# Reshaping a Nanobody Interface on tRNA(adenine(34)) Deaminase

The target is tRNA(adenine(34)) deaminase, an enzyme that converts an adenosine in the tRNA anticodon to inosine. The binder is a nanobody, a single antibody domain that reaches its target mainly through three loops, CDR1 to CDR3.

Target sequence: MNDEKFMRQAIELSKLAVEHGNEPFGAVLVKDNEVVYTNENQIYTMKDPTFHAEAGLIRRFCMETGIRNLSEYTLYSSCEPCFMCSGAMVWVKLGRLVYAASNLDLEEILEKKGSNCSQMVFEHSNHKPEVCAGILREESINVLKNYFTARRN

Starting nanobody sequence: QVQLQESGGGLVQAGGSLRLSCAASGRTSSIYAVGWFRQAPGKEREFVATVHWDVDITVYADFVKGRFTLSRDNAKNMVYLQMNSLKPEDTAVYYCGASRDVALRRPAKVYDYWGQGTQVTVSS

Modelled complex:
């Protein structure tokens, strides 16, 4: 029942990522119904095209805490993780993934042909998280539209 | 630069309470998180709690176990740590730290700004 609370936090981080000069993606890591880590997309400010909200969160959290297995953790992402971030979730054996907007939603906004990128990774892996898609989907879609539609012009 | 000033430390008996304050000044628009760390003699600075500067997200160390509550007052650029049910093990110098990193709960060694510390002593 707290999924909407944590997802709202991830979406707020996605808005702040834009204010901070990056792309509109945010992530929150939760264990035992408590936030233990957060991240925003930082691809421009860190000058690292792989510094996505999800993968960057996972890398830093594991390095800083020494925890290498996230089977007891839930990751909330404002948007469905890409191939890279989904792979990171496999490597850390993430227990649960919750996301708002899908990659199909994002690709529709970008006027591109989309895919079920996270599902494709998980189905071809020896581990997958429990997935809960679409929590606060419309709220995240609005953030994505505001950012990407403005820049299309 | 950002300046941090702690206050509210003191001597208290076990089971008692203290409220620590951290006043932030200077270029506070460049900070993302403010938190409390503590350092007992001969030990490294230990994470206690961190709050996001803009979003209502707080992270606590496991040893807190609901005894401490971190809050902020953005209008006054203040962060507070309400410490209840204090134990002798909580005795330490408490530091307010601020980070320019957008990730919440970073280790002490990567925090950008620090206050001078305030002593908390819990007698048995």
């Amino acid at each position: 029942m707290n999924d909407e609370k944590f997802m709202r936090q991830a979406i707020e981080l996605s808005k702040l990522a834009v204010e901070h000069g990056n792309e509109p993606f945010g992530a929150v890591l939760v264990k035992d119904n408590e936030v233990v880590y957060t991240n925003e997309n930082q691809i421009y400010t860190m000058k690292d095209p792989t510094f996505h909200a999800e993968a960057g969160l996972i890398r830093r959290f594991c390095m800083e805490t020494g925890i290498r297995n996230l089977s007891e953790y839930t990751l909330y992402s404002s948007c469905e993780p890409c191939f890279m971030c989904s792979g990171a979730m496999v490597w850390v054996k993430l227990g649960r993934l919750v996301y708002a907007a899908s990659n199909l939603d994002l690709e529709e906004i970008l006027e591109k042909k989309g895919s079920n990128c996270s599902q494709m990774v998980f189905e071809h892996s020896n581990h997958k998280p429990e997935v809960c898609a679409g929590i606060l989907r419309e709220e995240s879609i609005n953030v994505l539209k505001n950012y990407f539609t403005a820049r299309r012009n | 630069q950002v300046q941090l000033q702690e206050s509210g430390g003191g001597l208290v008996q076990a089971g008692g309470s203290l409220r620590l304050s951290c006043a932030a000044s200077g270029r506070t628009s460049s900070i993302y998180a403010v938190g409390w760390f503590r350092q007992a003699p001969g030990k490294e600075r230990e994470f206690v709690a961190t709050v996001h500067w803009d979003v209502d997200i707080t992270v606590y160390a496991d040893f807190v176990k609901g005894r401490f509550t971190l809050s902020r007052d953005n209008a006054k650029n203040m962060v507070y740590l309400q410490m209840n049910s204090l134990k002798p093990e909580d005795t330490a110098v408490y530091y307010c730290g601020a980070s320019r990193d957008v990730a919440l709960r970073r280790p002490a060694k990567v925090y950008d700004y620090w206050g001078q510390g305030t002593q908390v002593t819990v007698s048995s």

Residues are numbered sequentially along each chain as shown, not by an antibody numbering scheme. Every structure here is computed, and each variant is judged from its modelled complex and how favorable that interface looks; nothing has been measured.

## The site

The target's surface here combines helices and a strand. One helix offers Q9, E12, L13, L16 and H20, a mixture of greasy and polar side chains. A second offers R60, E64 and T65, so a positive and a negative charge lie close together. Between them runs the strand from V35 to E40, with Q42 in the loop beyond.

In the starting model, the nanobody's CDR2 covers the first helix and part of the strand. Its D54 and V55 rest against L16, I57 reaches Q9, V35 and T38, and V59 sits on V35 and V36. CDR3 covers the rest: D101 forms a salt bridge with R60, V102 lies against E40 and Q42, the backbone of L104 hydrogen-bonds to T38, and R106 pairs with E64. From CDR1, Y32 touches H20.

Each variant below is compared with the incumbent, the best design up to that point. A change is kept only if its variant replaces the incumbent.

## V55A with D56S

This variant alters two neighbors in CDR2, V55A and D56S, and ranks about the same as the starting design, which remains the incumbent. V55 touches the target's E12 and L16; the smaller A55 keeps only E12. At the next position, the hydrogen bond to Q9 survives the change from aspartate to serine. That bond comes from the binder's backbone, which probably explains why it does not depend on the side chain.

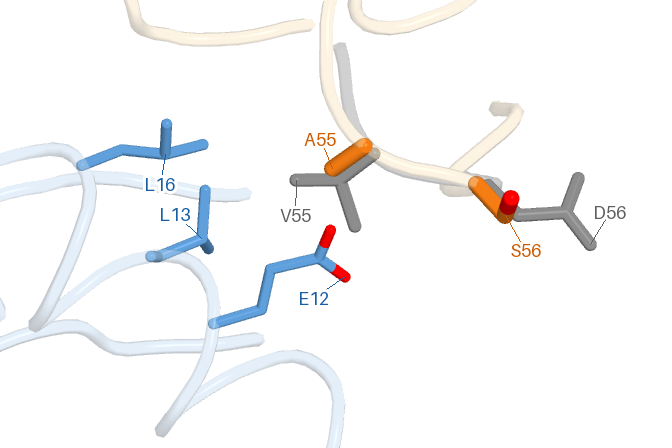
Close-up of V55A and D56S, with the old side chains in gray, the new ones in orange and the target's E12, L13 and L16 in blue. Here and below, any dashes link polar atoms that lie close in one sampled model; only those that persist from model to model count as bonds in the text.

## R106I

The change R106I, in CDR3, ranks better than the starting design, and the variant becomes the incumbent. R106 had a salt bridge with the target's E64 and a hydrogen bond to Y37, but its positive charge also sat close to that of R60. I106 gives up those polar contacts and rests against Y37. The binder's neighboring R105 now forms the salt bridge with E64, though it also lies near R60, while A103 loses its contact with Y37. A likely reason for the gain is that a greasy side chain suits the aromatic face of Y37 while R105 preserves the charge pairing.

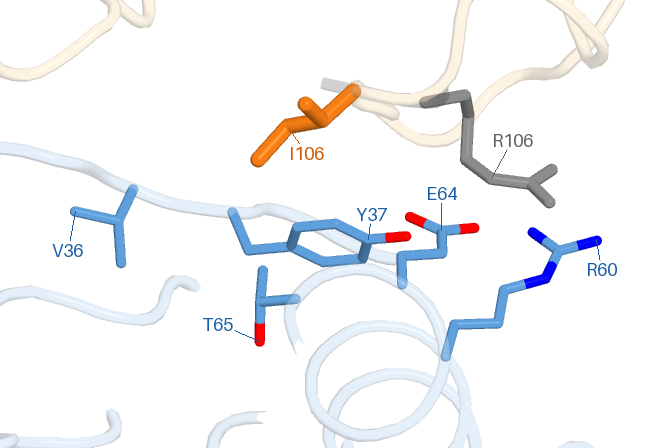
Close-up of R106I beside the target's V36, Y37, R60, E64 and T65.

## H52E with A103S

Here H52E in CDR2 is combined with A103S in CDR3, and the variant ranks far worse, so neither change is kept. In the incumbent, H52 makes only slight contact with the target's L13, L16 and E40, and A103 lies against N39. The variant yields no trustworthy model, so its new contacts cannot be read. A negative charge at position 52 could be unwelcome near E40 and the two leucines, but the changes came together and the loss cannot be assigned to either one.

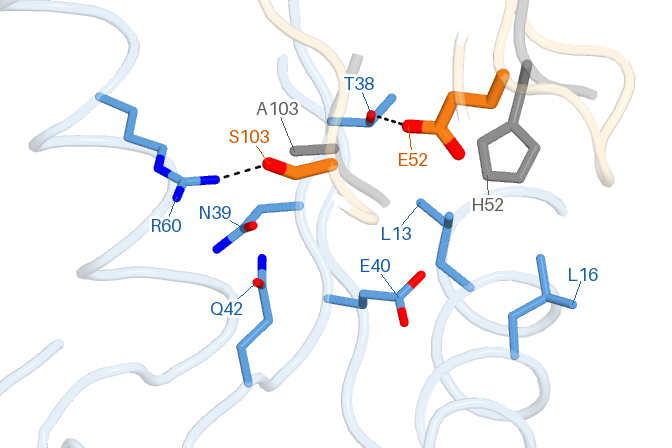
Close-up of H52E and A103S, with the target's L13, L16, T38, N39, E40, Q42 and R60.

## V55F

V55F places a large aromatic ring in CDR2 and is predicted to diminish binding severely; the incumbent stays. V55 fits against the target's E12 and L16, whereas the model with F55 is too uncertain to show what replaces those contacts. Size is the plausible problem, since the smaller alanine was tolerated here when paired with D56S.

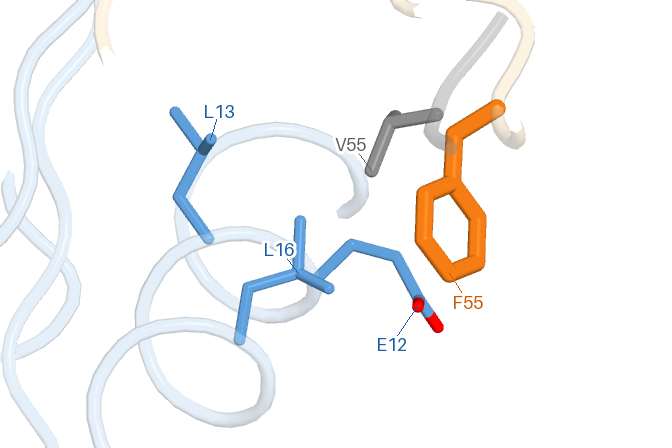
Close-up of V55F near the target's E12, L13 and L16.

## R105Q

R105Q removes a positive charge from CDR3, and the variant is expected to be a weaker binder than the incumbent, which is retained. R105 forms a salt bridge with the target's E64 and lies along R60. Q105 only grazes Y37, R60 and E64. Elsewhere, the binder's Y32 gains a hydrogen bond to E40, H52 gains one to T38, and A103 moves against R60, but I57 leaves V35 and the backbone of L104 loses its bond to T38. Glutamine is neutral and cannot replace the salt bridge, which probably contributes to the loss.

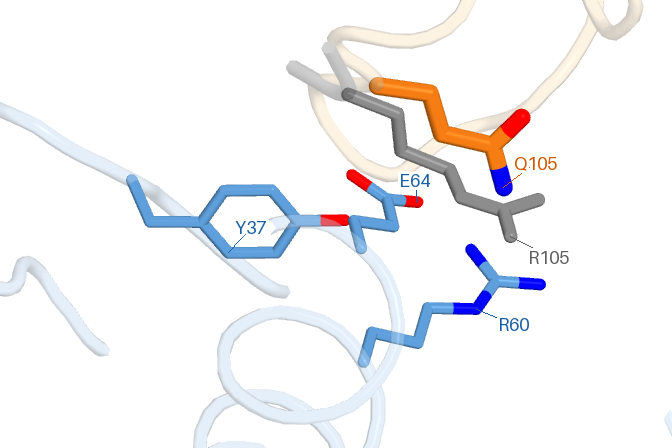
Close-up of R105Q with the target's Y37, R60 and E64.

## V102T

V102T, near the start of CDR3, ranks worse than the incumbent and is not kept. V102 lies against the target's H20, E40 and Q42. T102 keeps the last two and adds a hydrogen bond to Q42, but no longer reaches H20; the binder's A103 also gains contact with Y37. With contacts both won and lost, the interface does not clearly explain the result.

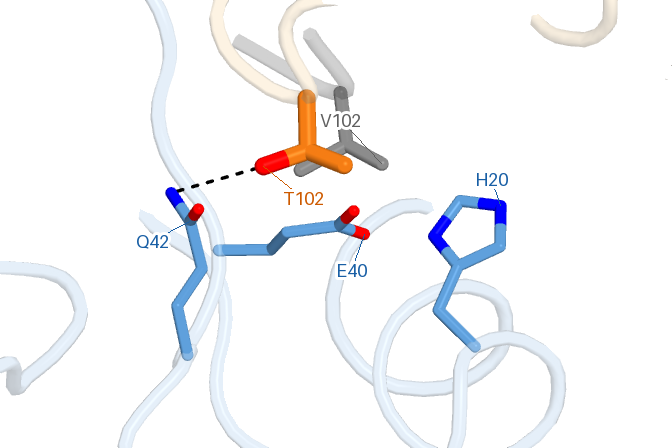
Close-up of V102T with the target's H20, E40 and Q42.

## V102P

V102P puts proline at the same position and brings a large predicted gain, making this variant the new incumbent. Like threonine, P102 stays against the target's E40 and Q42 but gives up H20, so losing that contact is not decisive in itself. The binder's R105 gains a hydrogen bond to Y37, and the backbone of I106 gains one to E64. Proline is unusually rigid and may favor a helpful loop shape, though the contacts alone cannot prove it.

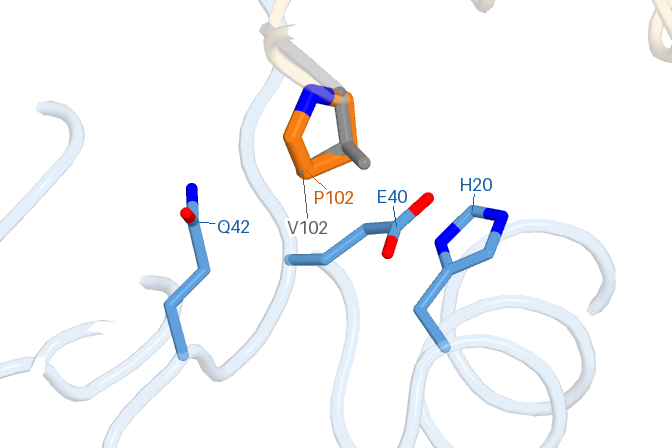
Close-up of V102P with the target's H20, E40 and Q42.

## I106N

I106N returns a polar side chain to position 106 and ranks far worse, leaving the incumbent in place. I106 lies against the target's Y37, and its backbone hydrogen-bonds to E64. N106 merely grazes both residues, and that bond is gone. The binder's R105 now packs against Y37 but loses its hydrogen bond to it. Asparagine's polar side chain is probably a poor substitute for isoleucine's greasy one beside the tyrosine ring.

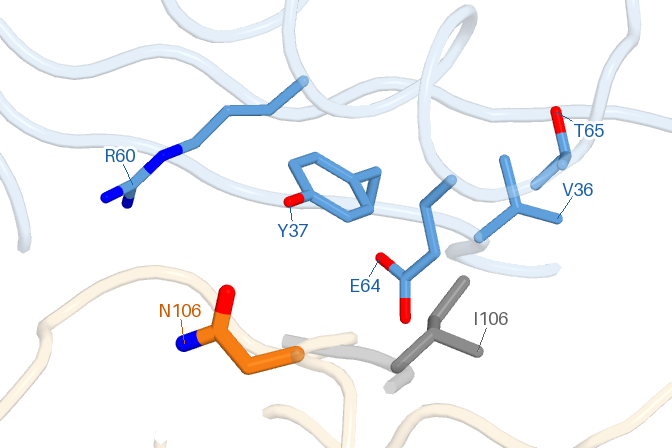
Close-up of I106N beside the target's V36, Y37, R60, E64 and T65.

## I57N with L104R

This variant joins I57N in CDR2 to L104R in CDR3 and is predicted to bind far worse than the incumbent, so both changes are dropped. I57 covers the target's Q9, L13, V35 and T38, while L104 packs against T38 and hydrogen-bonds to it through its backbone. No reliable model of the variant emerges. Both changes replace greasy side chains with polar ones, which may weaken this central patch, but their separate effects remain unknown.

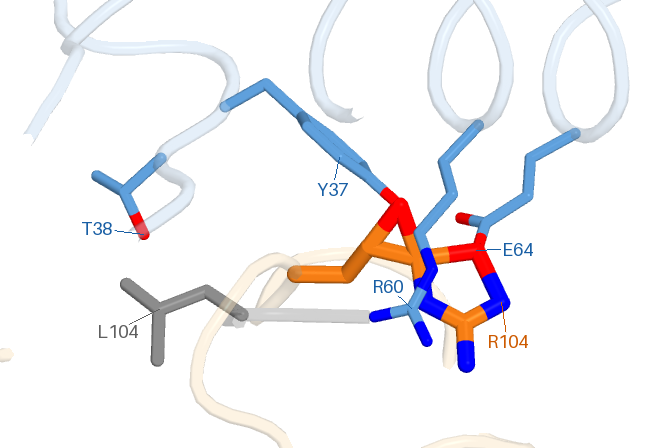
Close-up of L104R with the target's Y37, T38, R60 and E64.

## V59W

V59W puts the largest natural side chain at the edge of CDR2, and a large predicted loss follows; the incumbent is unchanged. V59 sits against the target's V35 and V36, but W59 only brushes E34. The binder's V55 picks up Q9 and L13, and Y32 gains a hydrogen bond to H20, yet I57 and L104 both lose their hold on T38, including the bond from L104's backbone. Tryptophan is probably too bulky for the space valine occupies.

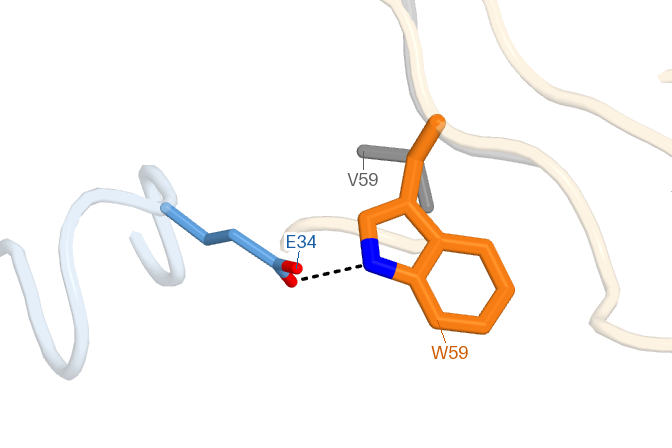
Close-up of V59W near the target's E34, with the old binder laid onto the new pose.

## H52N with P107V

H52N in CDR2 and P107V in CDR3 are made together, and the pair ranks better than the incumbent, so both are carried forward. H52 packs against the target's L13, while N52 only skims L13 and L16. V107 keeps proline's contact with E64. Around them, the binder's A103 gains N39 and I106 gains E64, but V55 loses E12, I57 loses V35, and the backbone of D56 loses its bond to Q9. The contacts do not explain the gain, nor do they show which change is responsible.

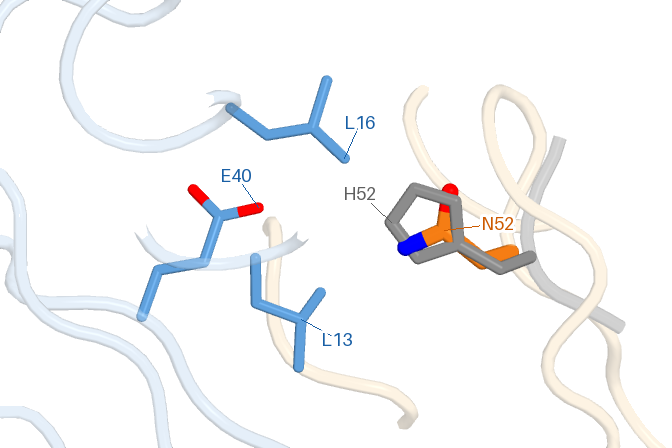
Close-up of H52N with the target's L13, L16 and E40.

## V59F

V59F tries a different aromatic side chain at position 59 and ranks far worse than the incumbent, so V59 stays. That valine still covers the target's V35 and V36; with F59, the model is too uncertain to show a replacement contact. As with tryptophan, excess size is the likely difficulty.

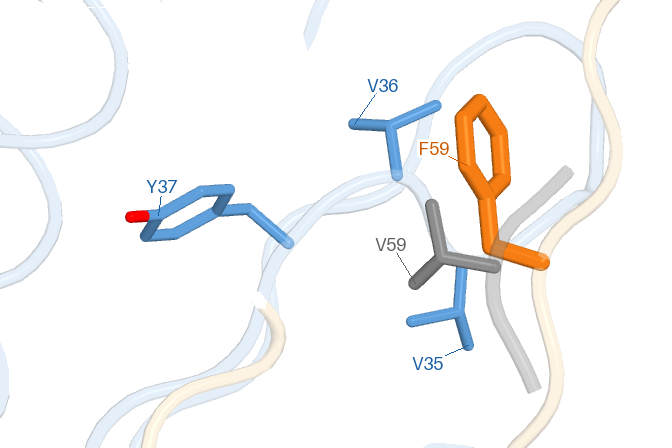
Close-up of V59F with the target's V35, V36 and Y37.

## I106L

I106L exchanges one greasy side chain for another of equal size, and the variant ranks level with the incumbent, which is kept. Both residues pack against the target's Y37, and both make a backbone hydrogen bond to E64. I106 also packs against E64, whereas L106 reaches F61 instead. Their similar size and greasiness probably account for the even result.

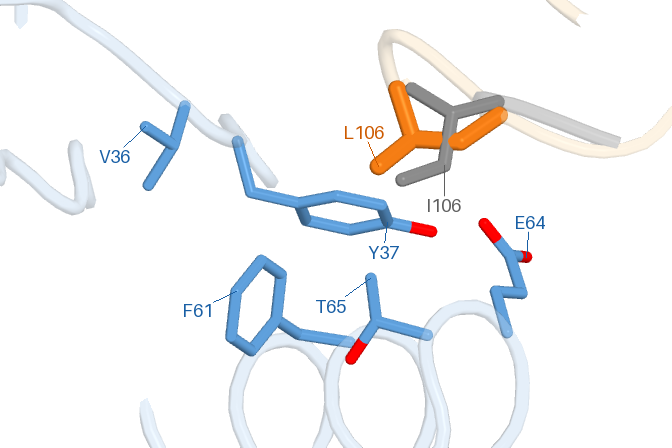
Close-up of I106L with the target's V36, Y37, F61, E64 and T65.

## D56S

D56S, now made alone, leaves predicted binding essentially unchanged, and the incumbent keeps D56. Both aspartate and serine make only glancing contact with the target's Q9. With so little contact, the side chain's charge probably matters little here.

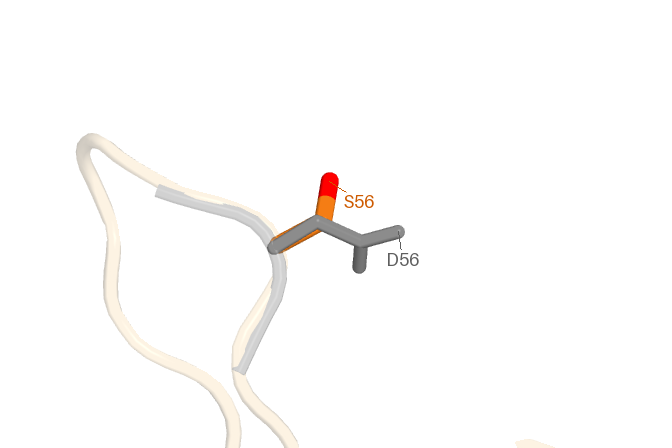
Close-up of D56S, where no target residue is close enough to be drawn.

## D54N

D54N removes a negative charge from CDR2 and ranks about equal to the incumbent, so it is not adopted. D54 and N54 both pack against the target's L16. The two side chains are similar in size, and contact with a greasy leucine is unlikely to depend on the charge.

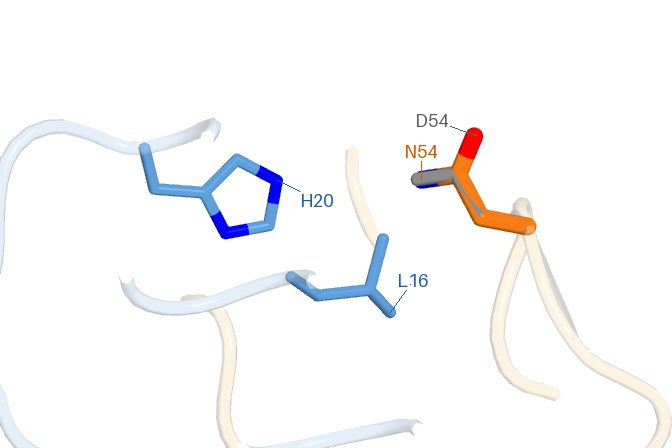
Close-up of D54N with the target's L16 and H20.

## The best design

The overall best is the incumbent set by H52N with P107V. It carries four changes from the start, H52N, V102P, R106I and P107V, and ranks far better than the starting design.

Best nanobody sequence: QVQLQESGGGLVQAGGSLRLSCAASGRTSSIYAVGWFRQAPGKEREFVATVNWDVDITVYADFVKGRFTLSRDNAKNMVYLQMNSLKPEDTAVYYCGASRDPALRIVAKVYDYWGQGTQVTVSS

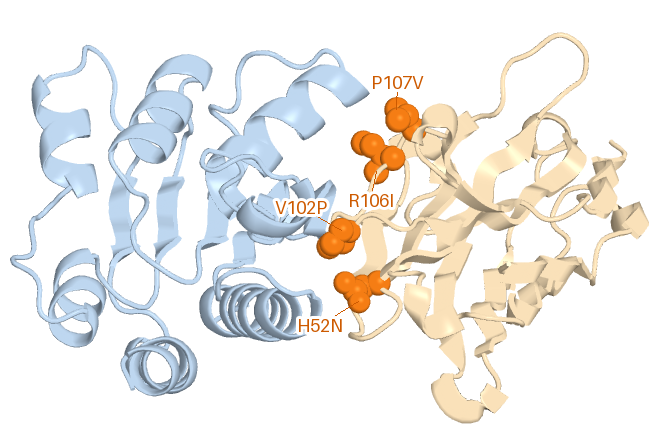
The whole complex, with the target in pale blue, the binder in pale orange and the changed side chains as orange spheres.

## What this target wants from a binder

The predictions favor a CDR3 that combines greasy contact with well-placed charge. Position 106 wants a medium-sized greasy side chain against the target's Y37: isoleucine and leucine rank alike, isoleucine outranks arginine, and asparagine is far worse. Position 105 favors arginine, which pairs with E64, over neutral glutamine. At position 102, proline ranks well above valine, and threonine falls below it, although the reason remains uncertain.

In CDR2, position 59 favors valine against V35 and V36, and the predictions advise against tryptophan or phenylalanine there. Position 55 also disfavors phenylalanine, while alanine is tolerated alongside D56S. Positions 54 and 56 are more forgiving, since each accepts the loss of its negative charge without a clear change in rank.

Other lessons stay tentative. I57 and L104 cover the center of the site and are best left greasy, but they were only changed together. N52 and V107 are favored as a pair, with no way to divide the credit. Glutamate at 52 is best avoided, though it was tested only beside A103S. Y32 and D101, which meet H20 and R60 in the best model, were never varied, so their importance is inferred from contacts alone.